User: What chemical problem does this site on flagellar assembly protein H, from Bacillota, pose for an antibody?

Expert: The surface is largely helical and rich in glutamates, with lysines and hydrophobic side chains among them. A binder has to cover the greasy parts while compensating any charged groups it cuts off from water. The structures and outcomes here are all predictions, with no measured affinities behind them.

User: Here are the sequences, numbered sequentially along each chain rather than by an antibody scheme.

Target: MERIQEEMVKMSQDERDRYLYLREAMAASDRVSQLQSAENRGRREGKEEGRKEGIYQGKILTQISMIQKKVKKNKNLEQIVDELEEPMEEIKPIYDQVKQHPDKTAEEIYNLINNE

Starting antibody Fv: VH: DVQLQESGPSLVKPSQTLSLTCSVTGDSVRYGIWSWIRKFPGNRLEYMGYVYLGRITSYNPSLKSRISITRDTSKNQYYLDLNSVTTEDTATYYCANLRYMYWGQGTLVTVSA VL: DIVLTQSPATLSVTPGNSVSLSCRASQSVSSHLHWYQQKSHESPRLLIKYASRSVSGIPSRFRGRGRGTRFRLSINSVETEDFGMYFCQQSSSSPLTFGGGTKLEIK

Here is the predicted structure of the unmutated complex.
Amino acid sequence: MERIQEEMVKMSQDERDRYLYLREAMAASDRVSQLQSAENRGRREGKEEGRKEGIYQGKILTQISMIQKKVKKNKNLEQIVDELEEPMEEIKPIYDQVKQHPDKTAEEIYNLINNE
Amino acid sequence: DVQLQESGPSLVKPSQTLSLTCSVTGDSVRYGIWSWIRKFPGNRLEYMGYVYLGRITSYNPSLKSRISITRDTSKNQYYLDLNSVTTEDTATYYCANLRYMYWGQGTLVTVSA
Amino acid sequence: DIVLTQSPATLSVTPGNSVSLSCRASQSVSSHLHWYQQKSHESPRLLIKYASRSVSGIPSRFRGRGRGTRFRLSINSVETEDFGMYFCQQSSSSPLTFGGGTKLEIK
């Protein structure tokens, strides 16, 4: 705890934002892995599908929120891809919608994008 | 374990449409980015495109007038259609999810009169 | 499109020796450069992600370095199982592109 705080004080604002994003993304991945392990112990397919969809939705909502924050700071697509350390192909579709709809919430953006 | 498996014709005539299927087990095509990549003779790899987030697609500009990538979540499959092929499209075709590093084994498609 | 140029095209090495493979990008890809291995009759396998980050299940003799336009993959004490093709791939700009590959073969 204390060492992490010391490292964050030494970082620039952009470096701190990248660090926090990576840590949050890793924690989300760990939670997904834990839930998947519990589900493998014989849960019903219907409940398993709903849980997987909810976890996926949460991951995408987090990405939208992070992209919205960076767009608000006037960062361009290439900067955002670099700072989030995610592939351009995952970021660009979300970025385009965030730019096109600066007044929508992350949930509203998600509903626009995740239309089957 | 996640597995991807390509299927489709191994021989296609010039001017026809090349159609391939990727069957996925162990994960759902509803989530994530599902891609097609091809390897030409001489070991050159080309990223062809993907399907993502509902109906979002993105195609390599070199192919955009000829390529279509679609999915069927009920069958847990996604597809490649490449129109108007020529002998230059002879390659090994892979389906892949590069985020999680899953690749199919590849299928050689030869375009020949 | 970002062009990735790999050199050398072919690298012959005696097992036990170390090698370094080069990948150069036509413009900066920051750290969004990844390394793959492909052996005969196999699918590509990820070795290094984001220039230098390790991948679970990959031997520690594989190490990557670089940023911007210049990247290298090092293999310390090459083993017979390491022979095959090596590709770099960038994920900084659309479309994703691959290098032309380096063939690692026994000397």

What happens in the first round, with heavy-chain Ile33 to Lys?

Expert: It is expected to hurt badly, so the start remains the working design. Ile33, in CDR-H1, rests against target Glu89 and Glu90. Lysine looks a natural partner for them, yet the variant has no reliable placement. Isoleucine's packing may matter more than charge in this arrangement.

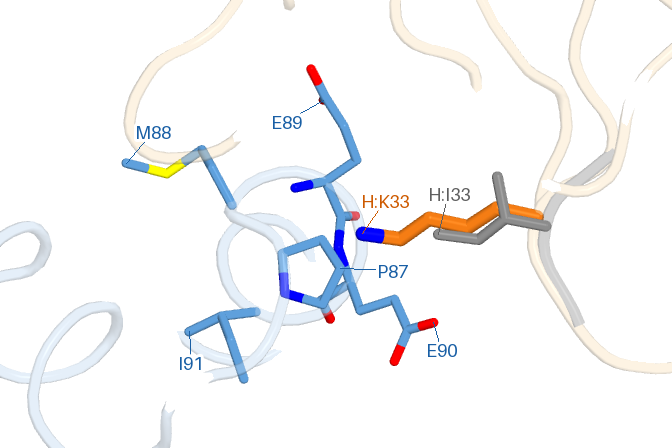
Heavy-chain Ile33 to Lys, laid onto the earlier pose near target Glu89 and Glu90, with the old side chain gray, the new one orange and the target blue. The close-ups each come from a single predicted structure, whose polar contacts are dashed; the description keeps to bonds found in a majority of the models.

User: And heavy-chain Arg99 to Tyr?

Expert: This is expected to hurt severely and is dropped. Although close to the positive target Lys59, this CDR-H3 arginine forms salt bridges with target Glu86 and Glu90. Neutral tyrosine cannot replace them, which probably explains why the binding mode becomes uncertain.

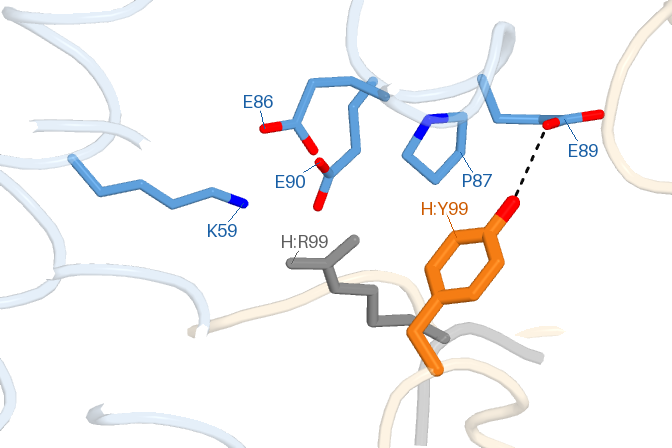
Heavy-chain Arg99 to Tyr, with target Lys59, Glu86 and Glu90.

User: What about its neighbour, heavy-chain Tyr100 to Asn?

Expert: That edit is expected to help, and it enters the working design. Neither residue touches the target consistently, so the contacts do not explain the gain. An effect on the shape of CDR-H3 is possible.

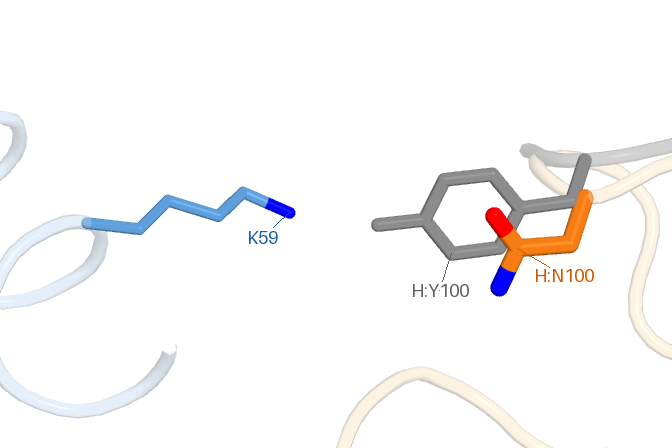
Heavy-chain Tyr100 to Asn, with target Lys59.

User: How does heavy-chain Arg55 to Tyr fare alongside light-chain Ser94 to Leu?

Expert: The pair is expected to hurt greatly, and neither stays. Arg55 in CDR-H2 lies against target Glu116, while Ser94 in CDR-L3 grazes target Met88 and Glu89. Both replacements are more hydrophobic, perhaps a poor match for acidic neighbours, but no dependable complex emerges and the blame cannot be divided.

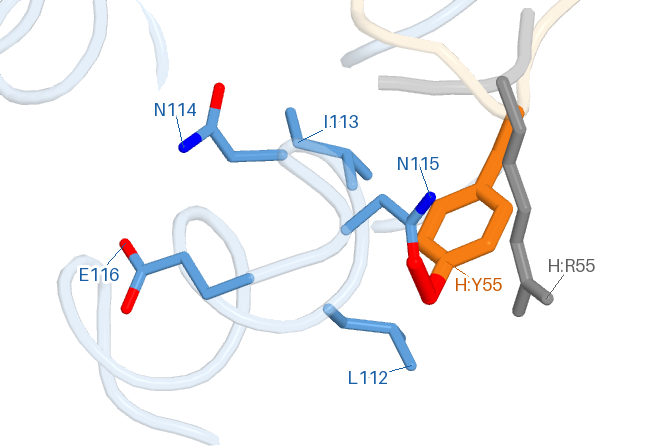
Heavy-chain Arg55 to Tyr, with target residues Leu112 through Glu116.

User: What does heavy-chain Ile33 to Lys do now that Asn100 is present?

Expert: Again it is expected to hurt badly and is set aside. Giving up isoleucine's contact with target Glu89 and Glu90 leaves the placement unresolved, so Asn100 does not rescue it.

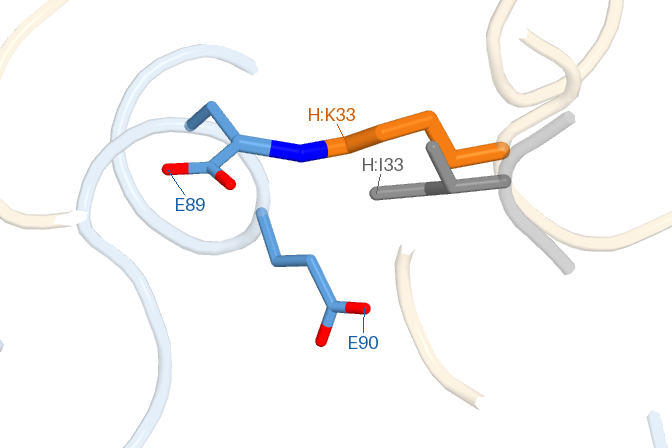
Heavy-chain Ile33 to Lys, with target Glu89 and Glu90.

User: Suppose heavy-chain Arg99 to Ile comes with light-chain Pro95 to Gln?

Expert: Together they are expected to hurt heavily, and both are discarded. Isoleucine cannot form arginine's salt bridges to target Glu86 and Glu90, and no trustworthy pose results. That echoes the tyrosine variant, though Pro95, which only brushes target Glu89, may also be needed to shape CDR-L3.

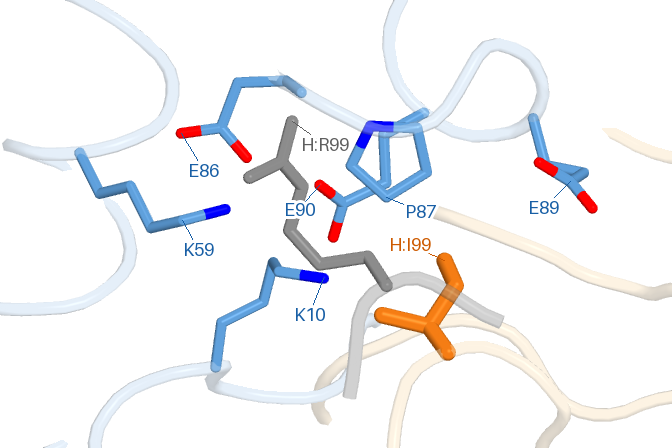
Heavy-chain Arg99 to Ile, with target Lys59, Glu86 and Glu90.

User: What comes of heavy-chain Tyr31 to Val?

Expert: Valine is expected to hurt, so tyrosine stays. From CDR-H1, Tyr31 hydrogen-bonds to target Glu49 and lies across target Lys52, Glu53 and Tyr56. The variant's position is uncertain, but valine is presumably too short to span that patch, and it has no polar tip.

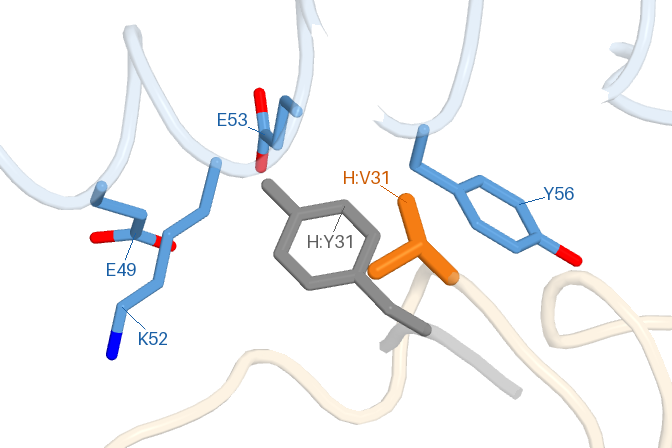
Heavy-chain Tyr31 to Val, with target Glu49, Lys52, Glu53 and Tyr56.

User: And heavy-chain Tyr31 to Asn with heavy-chain Leu53 to Thr?

Expert: This round is expected to hurt and is not carried forward. Of tyrosine's partners, Asn31 keeps only target Tyr56. In CDR-H2, Thr53 also touches that residue and gains a hydrogen bond to target Asn114, but loses leucine's contacts with target Ile60 and Ile113. Heavy-chain Tyr52 also leaves target Glu90. Lost packing seems to outweigh the new bond, though either edit could be responsible.

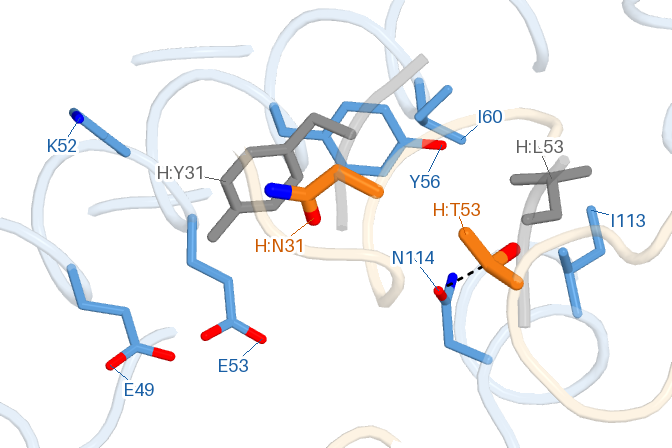
Heavy-chain Tyr31 to Asn and Leu53 to Thr, with target Glu49, Tyr56, Ile60, Ile113 and Asn114.

User: How about light-chain Ser91 to Tyr?

Expert: It is expected to hurt a great deal, so serine remains. The backbone of this CDR-L3 residue hydrogen-bonds to the backbone of target Met88. Such a close approach may leave no room for a ring, although the variant is too poorly placed to confirm a clash.

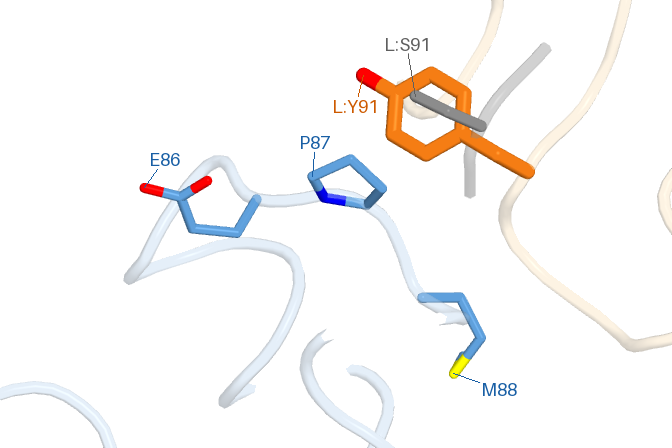
Light-chain Ser91 to Tyr, with target Glu86, Pro87 and Met88.

User: What does heavy-chain Tyr31 to Arg do?

Expert: Arginine is expected to help and joins the working design. It preserves tyrosine's packing against target Lys52, Glu53 and Tyr56, and replaces the hydrogen bond to target Glu49 with salt bridges to Glu49 and Glu53. These apparently outweigh repulsion from Lys52. With the valine and asparagine results, this suggests the position rewards reach, especially with a positive tip.

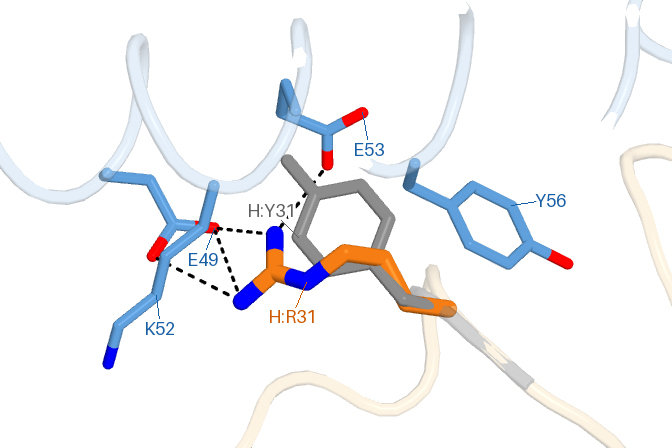
Heavy-chain Tyr31 to Arg, with target Glu49, Lys52, Glu53 and Tyr56.

User: And heavy-chain Tyr52 to Phe?

Expert: Little change is expected, and tyrosine is retained. The CDR-H2 ring stays against target Pro93 and trades target Glu90 for Ile113, while heavy-chain Leu53 loses touch with target Ile60. The hydroxyl appears dispensable.

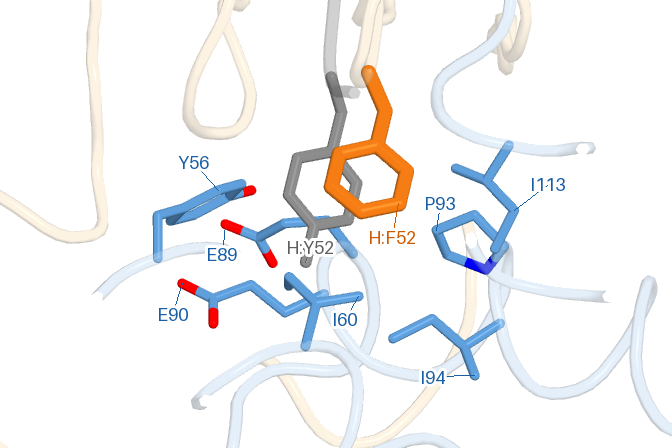
Heavy-chain Tyr52 to Phe, with target Ile60, Glu90, Pro93 and Ile113.

User: What follows from heavy-chain Tyr50 to Ile plus light-chain Ser92 to Trp?

Expert: The combination is expected to help, and both are adopted. In CDR-L3, serine hardly reaches target Val81 and Met88, whereas tryptophan spreads over target Glu78, Val81 and Asp82. In CDR-H2, Ile50 gives up tyrosine's hydrogen bond to the target Glu89 backbone and only skims that residue. Heavy-chain Tyr47 and Ser58 now hydrogen-bond to Glu89, though heavy-chain Ile33 loses contact with it. Tryptophan's broad surface is a plausible contributor, but neither edit is tested alone.

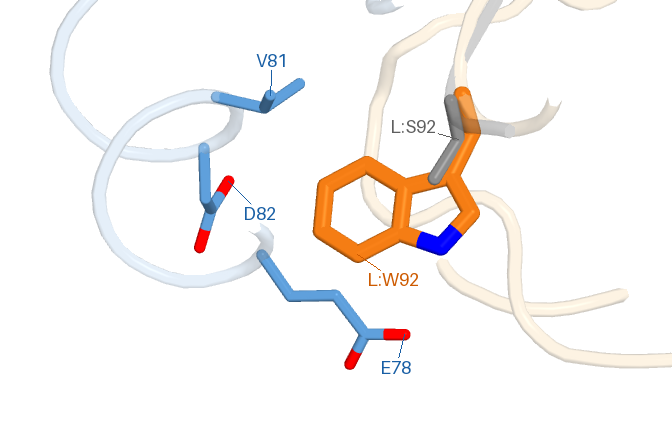
Light-chain Ser92 to Trp, with target Glu78, Val81 and Asp82.

User: What about light-chain Ser30 to Ala?

Expert: This is expected to make no real difference, so serine stays. Alanine loses the hydrogen bond from CDR-L1 to target Asp82, and heavy-chain Arg31 loses its packing against target Glu53. The serine bond seems to add little, perhaps because water can replace it.

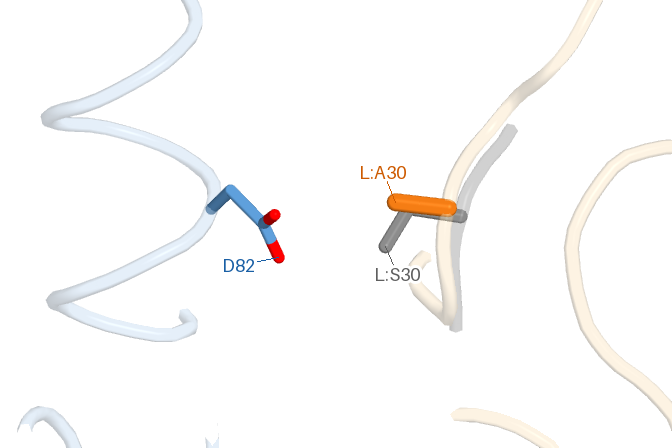
Light-chain Ser30 to Ala, with target Asp82.

User: What if one round combines heavy-chain Ile33 to Lys, Ile50 to Tyr and Met101 to Gly with light-chain His32 to Glu?

Expert: The set is expected to help, and all four enter the working design. The pose shifts. In CDR-L1, His32 touches target Val81 and hydrogen-bonds to the backbones of target Val81 and Glu86. Glu32 instead lies against target Pro87 and Met88 and bonds to the backbones of Met88 and Glu89, despite the latter's like charge.

Lys33 exchanges packing against target Glu90 for a hydrogen bond to the Glu89 backbone. The restored Tyr50 grazes target Pro93, and position 101 in CDR-H3 makes no lasting contact before or after. Heavy-chain Arg55 gains contacts with target Ile113 and Asn115, while heavy-chain Tyr47 releases Glu89. No single edit earns the credit, but lysine's earlier penalty evidently depends on its surroundings.

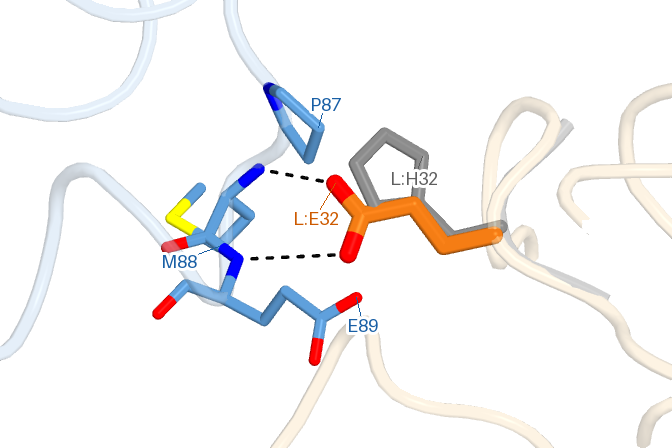
Light-chain His32 to Glu, with the old binder laid onto the new pose beside target Pro87, Met88 and Glu89.

User: How does light-chain Glu32 to Asp compare?

Expert: Aspartate is expected to hurt sharply, so glutamate stays. Asp32 still touches target Pro87 but loses the Met88 packing and the backbone hydrogen bonds. Heavy-chain Arg71, in the framework, also loses its bond to the target Asn115 backbone. With the charge unchanged, being one carbon shorter is the likely problem.

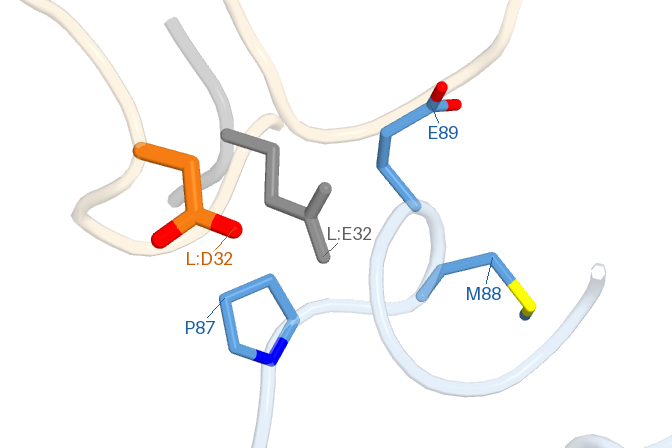
Light-chain Glu32 to Asp, with target Pro87, Met88 and Glu89.

User: And heavy-chain Tyr52 to Ile?

Expert: That is expected to hurt and is left out. Isoleucine still meets target Pro93, and heavy-chain Lys33 gains a salt bridge to target Glu89, but light-chain Ser91 loses its hydrogen bond to that glutamate. The contacts give no clear verdict. Since phenylalanine is tolerated in the earlier pose, a flat ring may suit the proline better than a branched chain.

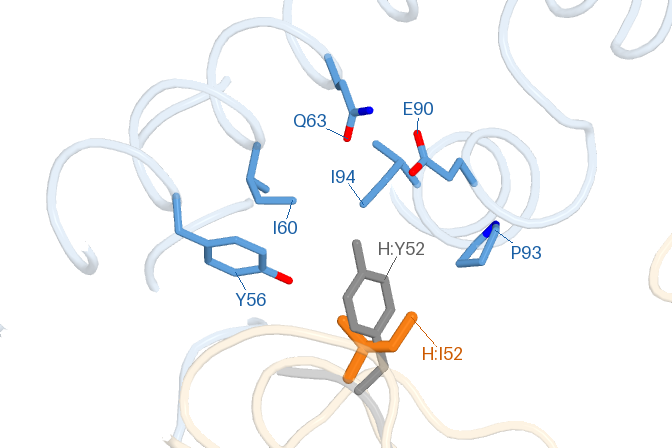
Heavy-chain Tyr52 to Ile, with target Glu90, Pro93 and Ile94.

User: What happens with heavy-chain Arg30 to Ser?

Expert: Serine is expected to hurt, and arginine is kept. The salt bridge from CDR-H1 to target Glu53 becomes an ordinary hydrogen bond, and heavy-chain Arg71 loses its hold on the target Asn115 backbone. This acidic patch appears to prefer a charged partner.

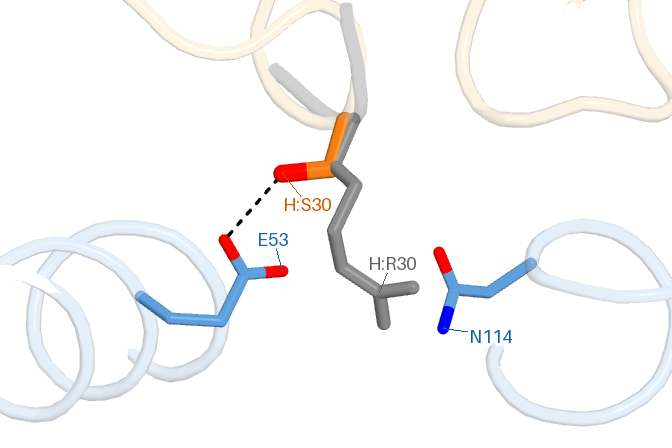
Heavy-chain Arg30 to Ser, with target Glu53 and Asn114.

User: Which design comes out best overall?

Expert: The working design from round fourteen is predicted to bind far better than the start, with a confidently modelled interface. It carries heavy-chain Arg31, Lys33, Asn100 and Gly101, and light-chain Glu32 and Trp92, which in this pose rests against target Met88.

Its sequence: VH: DVQLQESGPSLVKPSQTLSLTCSVTGDSVRRGKWSWIRKFPGNRLEYMGYVYLGRITSYNPSLKSRISITRDTSKNQYYLDLNSVTTEDTATYYCANLRNGYWGQGTLVTVSA VL: DIVLTQSPATLSVTPGNSVSLSCRASQSVSSELHWYQQKSHESPRLLIKYASRSVSGIPSRFRGRGRGTRFRLSINSVETEDFGMYFCQQSWSSPLTFGGGTKLEIK

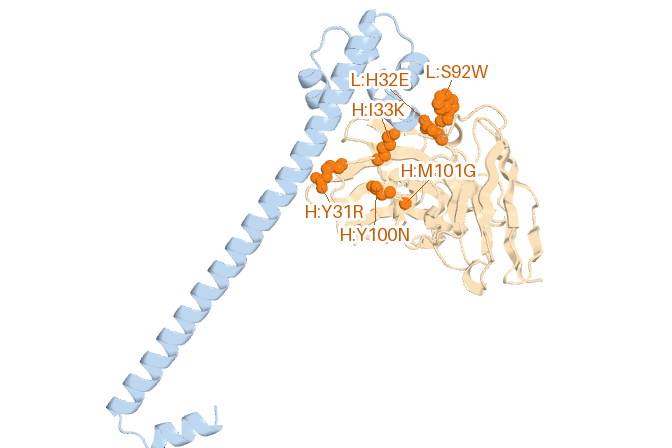
The whole final complex, with the target pale blue, the binder pale orange and side chains that differ from the start as orange spheres.

User: So what does this target want from a binder?

Expert: The predictions favor long, positive side chains facing its glutamates: arginines at heavy-chain 30 and 31 for target Glu49 and Glu53, and at heavy-chain 99 for target Glu90. They favor an aromatic ring at heavy-chain 52 against target Pro93. Heavy-chain Leu53 beside target Tyr56 and Ile113, heavy-chain Arg55 and light-chain Trp92 also carry contacts, though their individual worth is untested.

Around target Pro87 to Glu89, they favor a small residue at light-chain 91 and glutamate's reach to the backbone at light-chain 32. They disfavor shortening the side chains at light-chain 32 or heavy-chain 31, neutralizing heavy-chain 30 or 99, and adding charge on the strength of a nearby acid alone: heavy-chain Lys33 is favored only with accompanying edits and a shifted pose.